The target is a WGR domain-containing protein from Oxalobacteraceae, possibly a single domain of it. Its binding site spans a helical face, a neighboring strand and loops near both ends of the chain.

Target sequence: MIDPTDSVTRFIPHPVRLDFVSATRTYSIALDRDLFDQWTVTRSWARKENNLRGKRITHVDSFEAGMAMVQAIARVREKRGYQPA

Starting nanobody (VHH) sequence: EVQLVESGGGVVQPGRSLRLSCAASGFNLFFDFNHWVRQAPGKGLEWIGNIFSSSYINYNPSLKSLVTISRDDSTNTLYLQMNSLRAEDTAIYYCAKADKFPGLSISVSGLDYWGKGTLVTVSS

A model of the two together, with the target as the first chain:
Amino acid sequence: MIDPTDSVTRFIPHPVRLDFVSATRTYSIALDRDLFDQWTVTRSWARKENNLRGKRITHVDSFEAGMAMVQAIARVREKRGYQPA
Amino acid sequence: EVQLVESGGGVVQPGRSLRLSCAASGFNLFFDFNHWVRQAPGKGLEWIGNIFSSSYINYNPSLKSLVTISRDDSTNTLYLQMNSLRAEDTAIYYCAKADKFPGLSISVSGLDYWGKGTLVTVSS
């Protein structure tokens, strides 16, 4: 069903990367394909002072699920006082 | 309160360039999906493209060579750069936002908040 006043545009998914900083830490989120061509959300963080670092990799069922996760994680960073880098 | 205010429209000669602005308030552009849409006289709404953060930008394939979307996080402002303008680019240009990722099939009826629009007229 197509509404004549409503356009529909489809596009091909492509990787996304968000970078954040706080006074003491860096944080990044990436959505990209892994070596097995599966969509994966990777979270990485580092403490600037002593290089303490962490990484978390989550496989997601689809690009859409990955984008929802990226947006949710980003909003948590906003609430915790991170600024976009 | 979410507000989107477009500006920069006007009369421009064919072949020229024009940059439109959309000043956002009540939310941070970085964390939402922000869109440009246009409506030519007597036509339906046509999605131009969107941006999420500074790194995820998508365009309507039919317009990709003509437009560039960008934003300035320090002023919370979205931009649409249009080049090599033609008479068929005459339209009201709107900025709009959605709180969530709209998926890989973009429907303009799914956009939650809209500005009033700014008129661009491409005429000799």
């Amino acid at each position: 069903m197509i509404d004549p006043t409503d356009s529909v545009t489809r596009f091909i998914p492509h990787p996304v990367r968000l970078d954040f900083v706080s006074a003491t830490r860096t944080y990044s989120i990436a959505l990209d394909r892994d070596l097995f061509d599966q969509w994966t959300v990777t979270r990485s963080w580092a403490r600037k002072e002593n290089n303490l670092r962490g990484k978390r990799i989550t496989h997601v069922d689809s690009f859409e699920a990955g984008m929802a996760m990226v947006q949710a994680i980003a909003r948590v960073r906003e609430k915790r006082g991170y600024q976009p880098a | 309160e979410v507000q989107l205010v477009e500006s920069g429209g006007g009369v421009v000669q064919p072949g020229r360039s024009l940059r439109l602005s959309c000043a956002a308030s009540g939310f941070n552009l970085f964390f939402d999906f922000n869109h440009w849409v246009r409506q030519a006289p007597g036509k339906g709404l046509e999605w131009i493209g969107n941006i999420f953060s500074s790194s995820y930008i998508n365009y309507n394939p039919s317009l990709k060579s003509l437009v560039t979307i960008s934003r300035d996080d320090s002023t919370n402002t979205l931009y649409l750069q249009m080049n090599s303008l033609r008479a068929e680019d005459t339209a009201i240009y709107y900025c709009a936002k959605a709180d969530k990722f709209p998926g890989l099939s973009i429907s303009v009826s799914g956009l939650d908040y809209w500005g009033k629009g700014t008129l661009v007229t491409v005429s000799s």

Residues are numbered sequentially along each chain. All structures and binding changes described here are computational predictions, not experimental observations.

In the starting design, CDR1 and CDR2 set aromatic side chains against the target's strand (Val16 to Phe20) and helix (Phe63 to Glu78). CDR3 also reaches the helix and pairs its backbone with target Thr9 and Phe11. Each candidate is built on and compared with the baseline, the best design so far.

With Asn58Asp + Ile106Leu + Ser109Ala, predicted binding stays about where it was, and the baseline stands. Binder Asp58 loses the hydrogen bond to target His14 but still rests against Phe11. Binder Leu106 gives up packing on target Phe11 while keeping its backbone pairing with Thr9. New contacts from binder Phe33 and His35 to that phenylalanine may compensate.

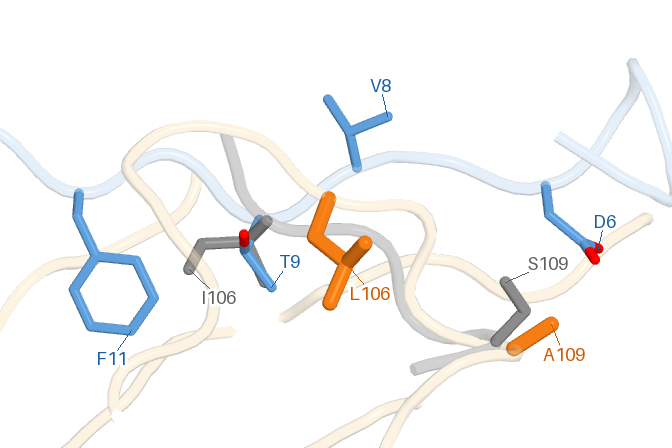
Ile106Leu and Ser109Ala near target Asp6, Thr9 and Phe11, with old side chains gray, new ones orange and target residues blue. Only one of the repeated predictions is pictured each time, with dashes for its possible hydrogen bonds; the discussion ignores those that don't recur across predictions.

Modeling suggests that, with Asp99Thr + Ser107Thr, the binder roughly retains its affinity, and neither mutation is kept. The backbone at binder position 99 still bonds to target Gln71 but releases Arg75, while binder Thr107, larger by a methyl group, now meets target Val8.

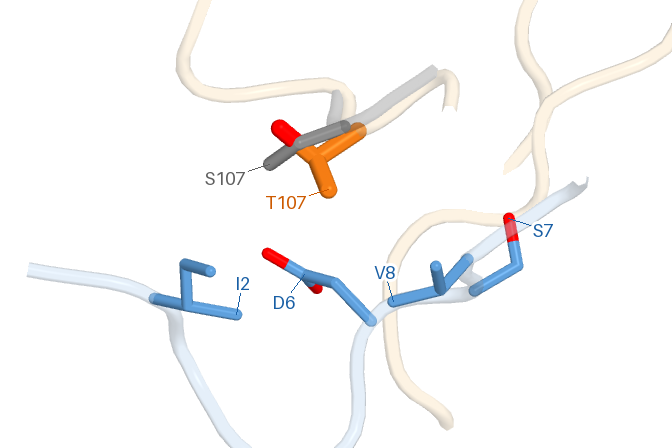
Ser107Thr beside target Asp6, Ser7 and Val8.

The predicted consequence of Ser107Gly + Val108Leu is preserved binding, leaving the baseline unchanged. Binder Ser107 only grazes the target, and glycine makes no lasting contact. Binder Leu108 brushes target Asp6, against which valine was packed. These contacts seem to contribute little.

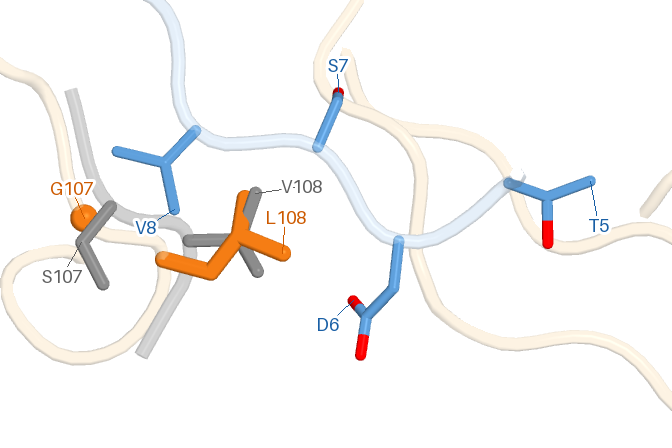
Ser107Gly and Val108Leu along target Thr5 to Val8.

For Phe31His + Phe52His + Val108Arg, the result is that computed binding deteriorates sharply, and the candidate is dropped. In the baseline, binder Phe31 lies against target Phe20, Ala74, Arg75 and Glu78, and binder Phe52 against target Leu18, Met67, Val70 and Gln71. Polar histidines plausibly cover these surfaces poorly, but the candidate cannot be placed reliably, and the arginine may also contribute.

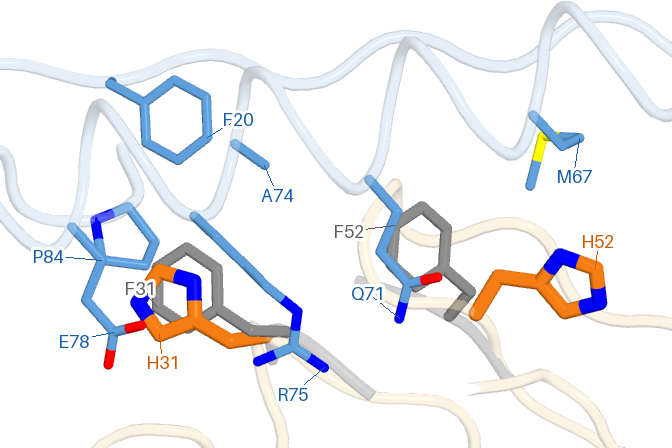
Phe31His and Phe52His laid onto the baseline pose, near target Phe20, Met67, Gln71 and Arg75.

Ser53Lys + Tyr56Ile + Lys100Ile appears strongly detrimental to predicted binding and is rejected. Its binding geometry is uncertain. Isoleucine removes the ring that binder Tyr56 sets among target His14, Val16, Phe63 and Met67, and a long, charged lysine may fit badly where serine met target Leu18. Binder Lys100 had little contact to lose.

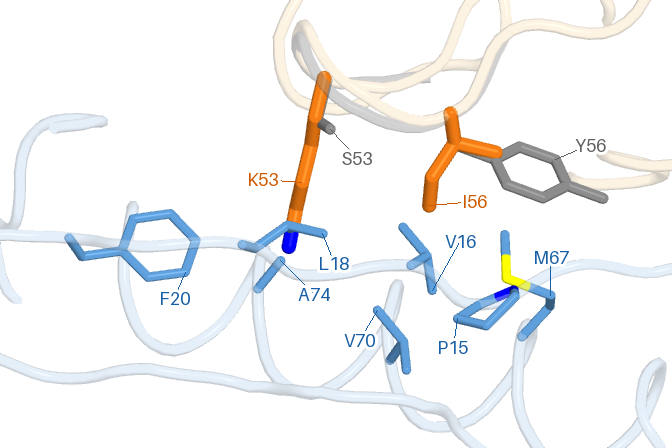
Tyr56Ile and Ser53Lys laid onto the baseline pose, near target Val16, Leu18 and Met67.

With Tyr56Trp + Asn58Tyr + Leu104Trp, modeled binding gets worse, so the baseline remains. All three side chains grow, including that of binder Leu104, which was fitted against target Phe11, Pro13, Phe63 and Glu64. Crowding is a reasonable inference, although no dependable arrangement emerges to confirm it.

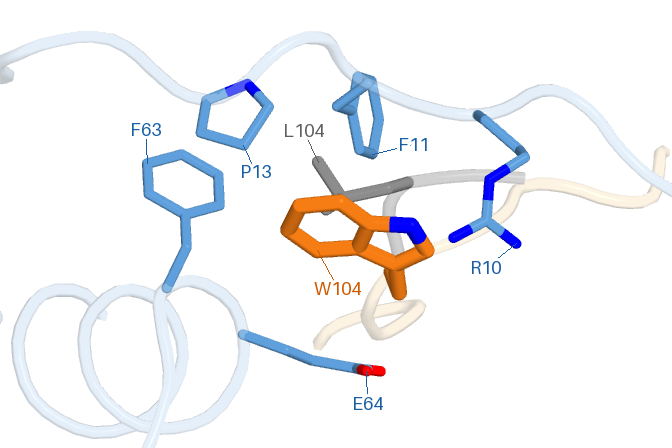
Leu104Trp among target Phe11, Pro13, Phe63 and Glu64.

Modeling suggests that Asn28Asp + Asp32Gly + Tyr56Leu costs the binder affinity, and the set is discarded. The new contacts are unresolved, but the mutations remove both the salt bridge from binder Asp32 to target Arg75 and the ring of binder Tyr56. They also put an acid where binder Asn28 skimmed target Glu78.

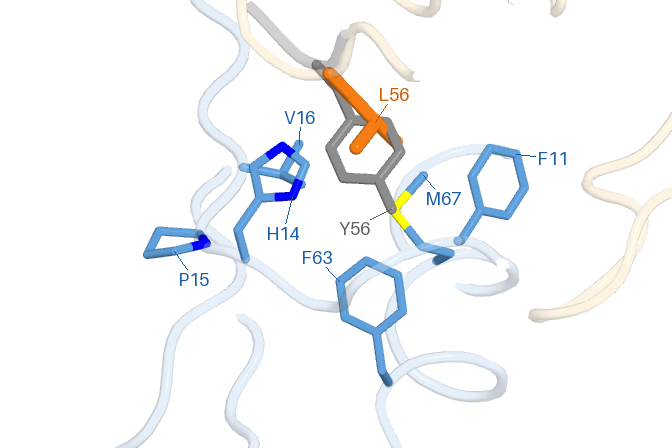
Tyr56Leu near target His14, Val16, Phe63 and Met67.

The expected consequence of Tyr56Asn + Phe101Met is weakened binding, and neither mutation is retained. Both original rings press on target Phe63 and Met67. The candidate has no trustworthy docked structure, but reduced aromatic cover of this hydrophobic patch is a likely cause.

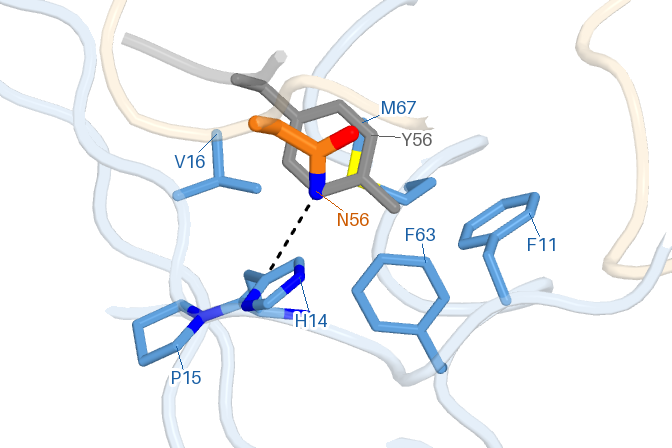
Tyr56Asn near target His14, Val16, Phe63 and Met67.

For Phe31Pro + Asn58Asp + Leu104His, predicted binding holds about steady, without displacing the baseline. Binder Pro31 keeps contact with target Gln71, Ala74 and Arg75, though not Phe20 or Glu78, and binder Asp58 here retains the bond to target His14. Binder His104 loses leucine's packing but preserves the backbone pairing with target Phe11. A ring at binder position 31 thus seems dispensable in this combination.

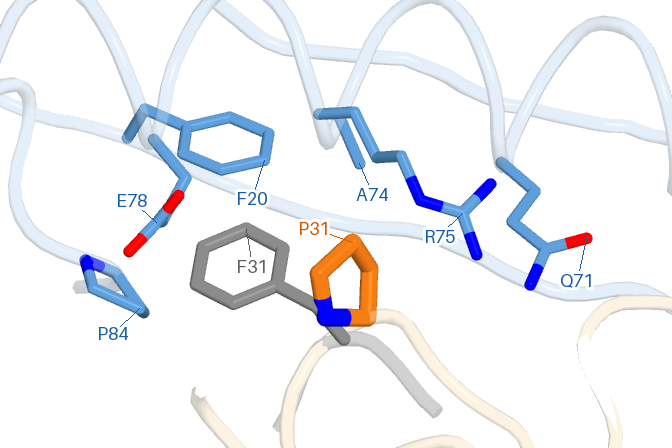
Phe31Pro facing target Phe20, Gln71, Ala74 and Arg75.

Phe30Ser + Asn58Met appears detrimental to computed binding and is set aside. Serine is probably too small to replace binder Phe30 against target Leu18, Phe20 and Pro84, and methionine lacks the amide that bonded to target His14. Either could matter, as the model settles on no clear pose.

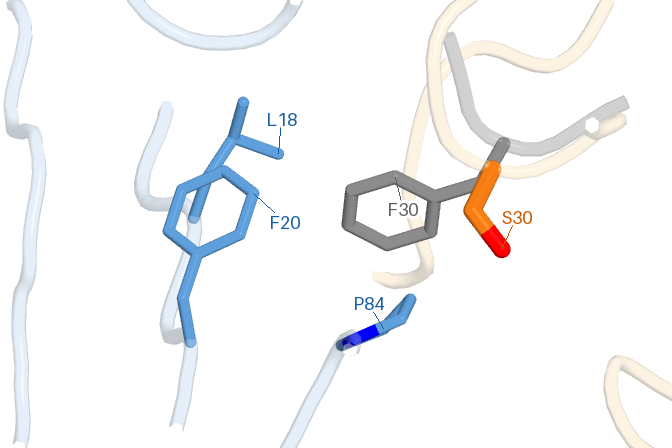
Phe30Ser beside target Leu18, Phe20 and Pro84.

With Phe30Tyr + Ser53Gly + Ser109Asp, predicted binding gets much better, and this candidate becomes the baseline. Binder Tyr30 keeps the ring's packing and adds a hydrogen bond to the backbone of target Asp19. Binder Gly53 largely withdraws from target Leu18, but adjacent binder Ser54 now pairs its backbone with target Arg17 and also bonds to Asp19. Glycine may let CDR2 settle along the strand, outweighing the loss of bonds to target Ser7 and Gln71. Binder Asp109 makes no persistent contact, though no mutation's share is isolated.

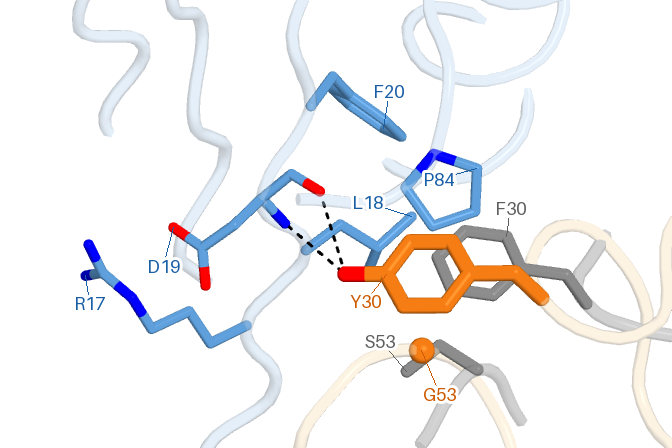
Phe30Tyr and Ser53Gly near target Arg17 to Phe20 and Pro84.

Modeling suggests that, with Tyr30Phe + Ser105Glu, the binder gains affinity, and both mutations enter the baseline. Whereas binder Ser105 had only a glancing contact in the preceding baseline, Glu105 lies against target Val8 and Arg10 and forms a salt bridge with the latter. This charge pairing plausibly drives the gain. Restoring binder Phe30 keeps the packing but removes the hydroxyl bond to target Asp19, which therefore seems unnecessary.

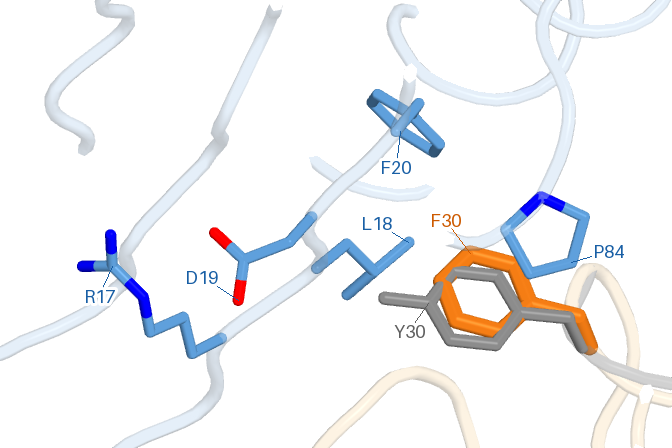
Tyr30Phe beside target Leu18, Asp19, Phe20 and Pro84.

The computed consequence of Ser55Tyr + Asn58Phe + Glu105Arg is greatly weakened binding, so the baseline holds. Binder Arg105 replaces the salt bridge with a like charge beside target Arg10, probably a repulsive arrangement, and binder Phe58 cannot hydrogen-bond to target His14 as asparagine did. Binder Tyr55 keeps its backbone pairing with target Arg17 but loses serine's side-chain bond.

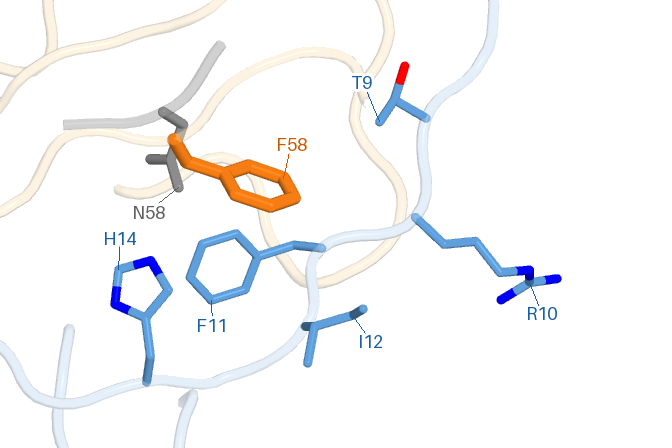
Asn58Phe near target Arg10, Phe11 and His14.

For Ser54Gly + Ser55Leu, the result is that predicted binding deteriorates sharply, and both serines stay. Each paired its backbone with target Arg17, while their hydroxyls bonded to the target backbone at Asp19 and Arg17, respectively. The replacements keep none of these bonds, suggesting that this polar network is a major anchor.

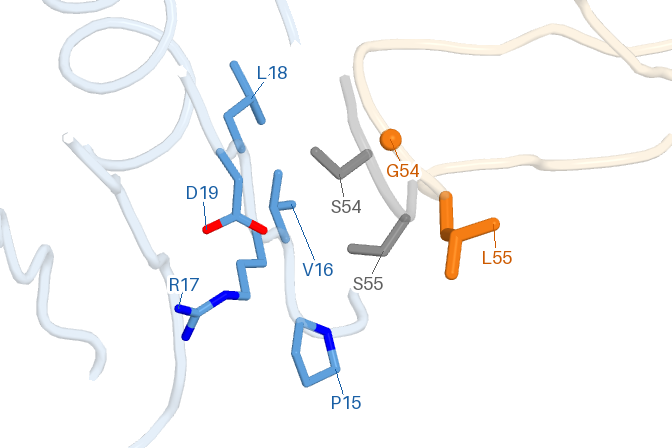
Ser54Gly and Ser55Leu along target Pro15 to Asp19.

Asn28Leu + Asn58Trp + Glu105Asn appears strongly detrimental to modeled binding and is not adopted. Binder Leu28 gains packing on target Glu78, but binder Asn105 offers target Arg10 a neutral hydrogen bond in place of the salt bridge. Binder Trp58 touches target His14 without bonding to it, and its bulk may explain why binder Tyr56 parts from target Phe63 and Met67.

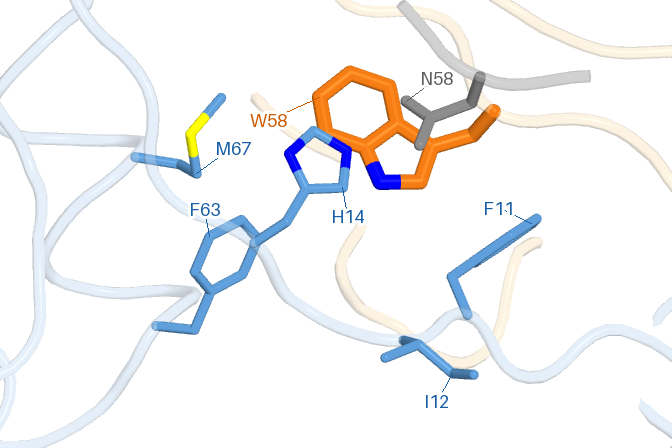
Asn58Trp near target Phe11, His14, Phe63 and Met67.

With Phe33Leu + Leu104Met, predicted binding gets worse, and the baseline is kept. Binder Phe33 covered target Met67 and Gln71, whereas leucine scarcely reaches the latter, and nearby bonds to target Gln71 and Arg75 disappear. Binder Met104 adds packing on target Phe11 and Ile12, apparently too little to offset the losses on the helix.

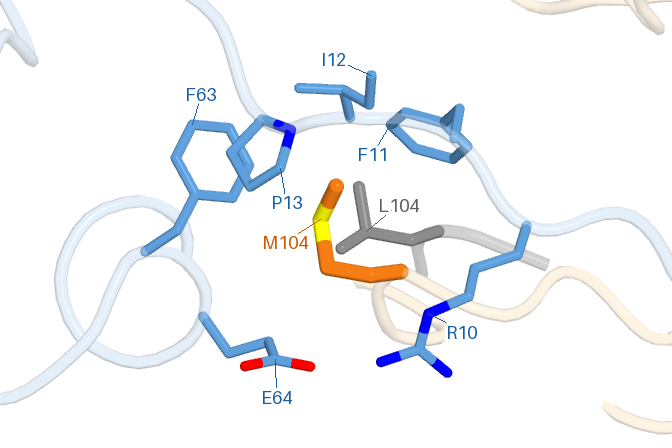
Leu104Met among target Phe11, Ile12, Pro13, Phe63 and Glu64.

The best design overall carries Ser53Gly + Ser105Glu + Ser109Asp. It is predicted to bind far better than the starting design, with moderate confidence in the modeled interface.

Final sequence: EVQLVESGGGVVQPGRSLRLSCAASGFNLFFDFNHWVRQAPGKGLEWIGNIFGSSYINYNPSLKSLVTISRDDSTNTLYLQMNSLRAEDTAIYYCAKADKFPGLEISVDGLDYWGKGTLVTVSS

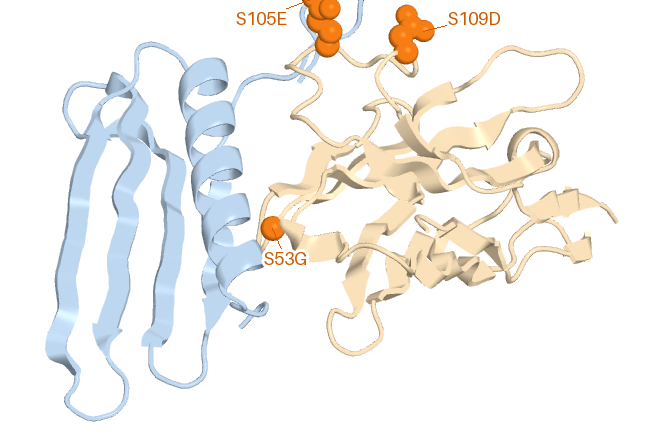
The final complex, with the target pale blue, the binder pale orange and side chains that differ from the start as orange spheres.

The predictions favor a binder that covers the target's hydrophobic surface with aromatic rings: Phe30 on target Leu18, Phe20 and Pro84, and binder Phe33, Phe52, Tyr56 and Phe101 around target Met67. They also favor glycine at binder position 53, followed by two serines that bond to the target strand at Arg17 and Asp19. Acidic binder residues at 32 and 105 complement target Arg75 and Arg10, while the CDR3 backbone pairs with target Thr9 and Phe11. A small polar residue, asparagine or aspartate, suits binder position 58, and binder positions 31, 99 and 106 to 109 accept at least some substitutions.

The predictions disfavor replacing binder Tyr56, removing the rings at 30, 33 or 101, placing bulky residues at 58, losing the paired serines, and neutralizing or reversing the charge at 105. Because every candidate combines mutations, each of these preferences remains an inference.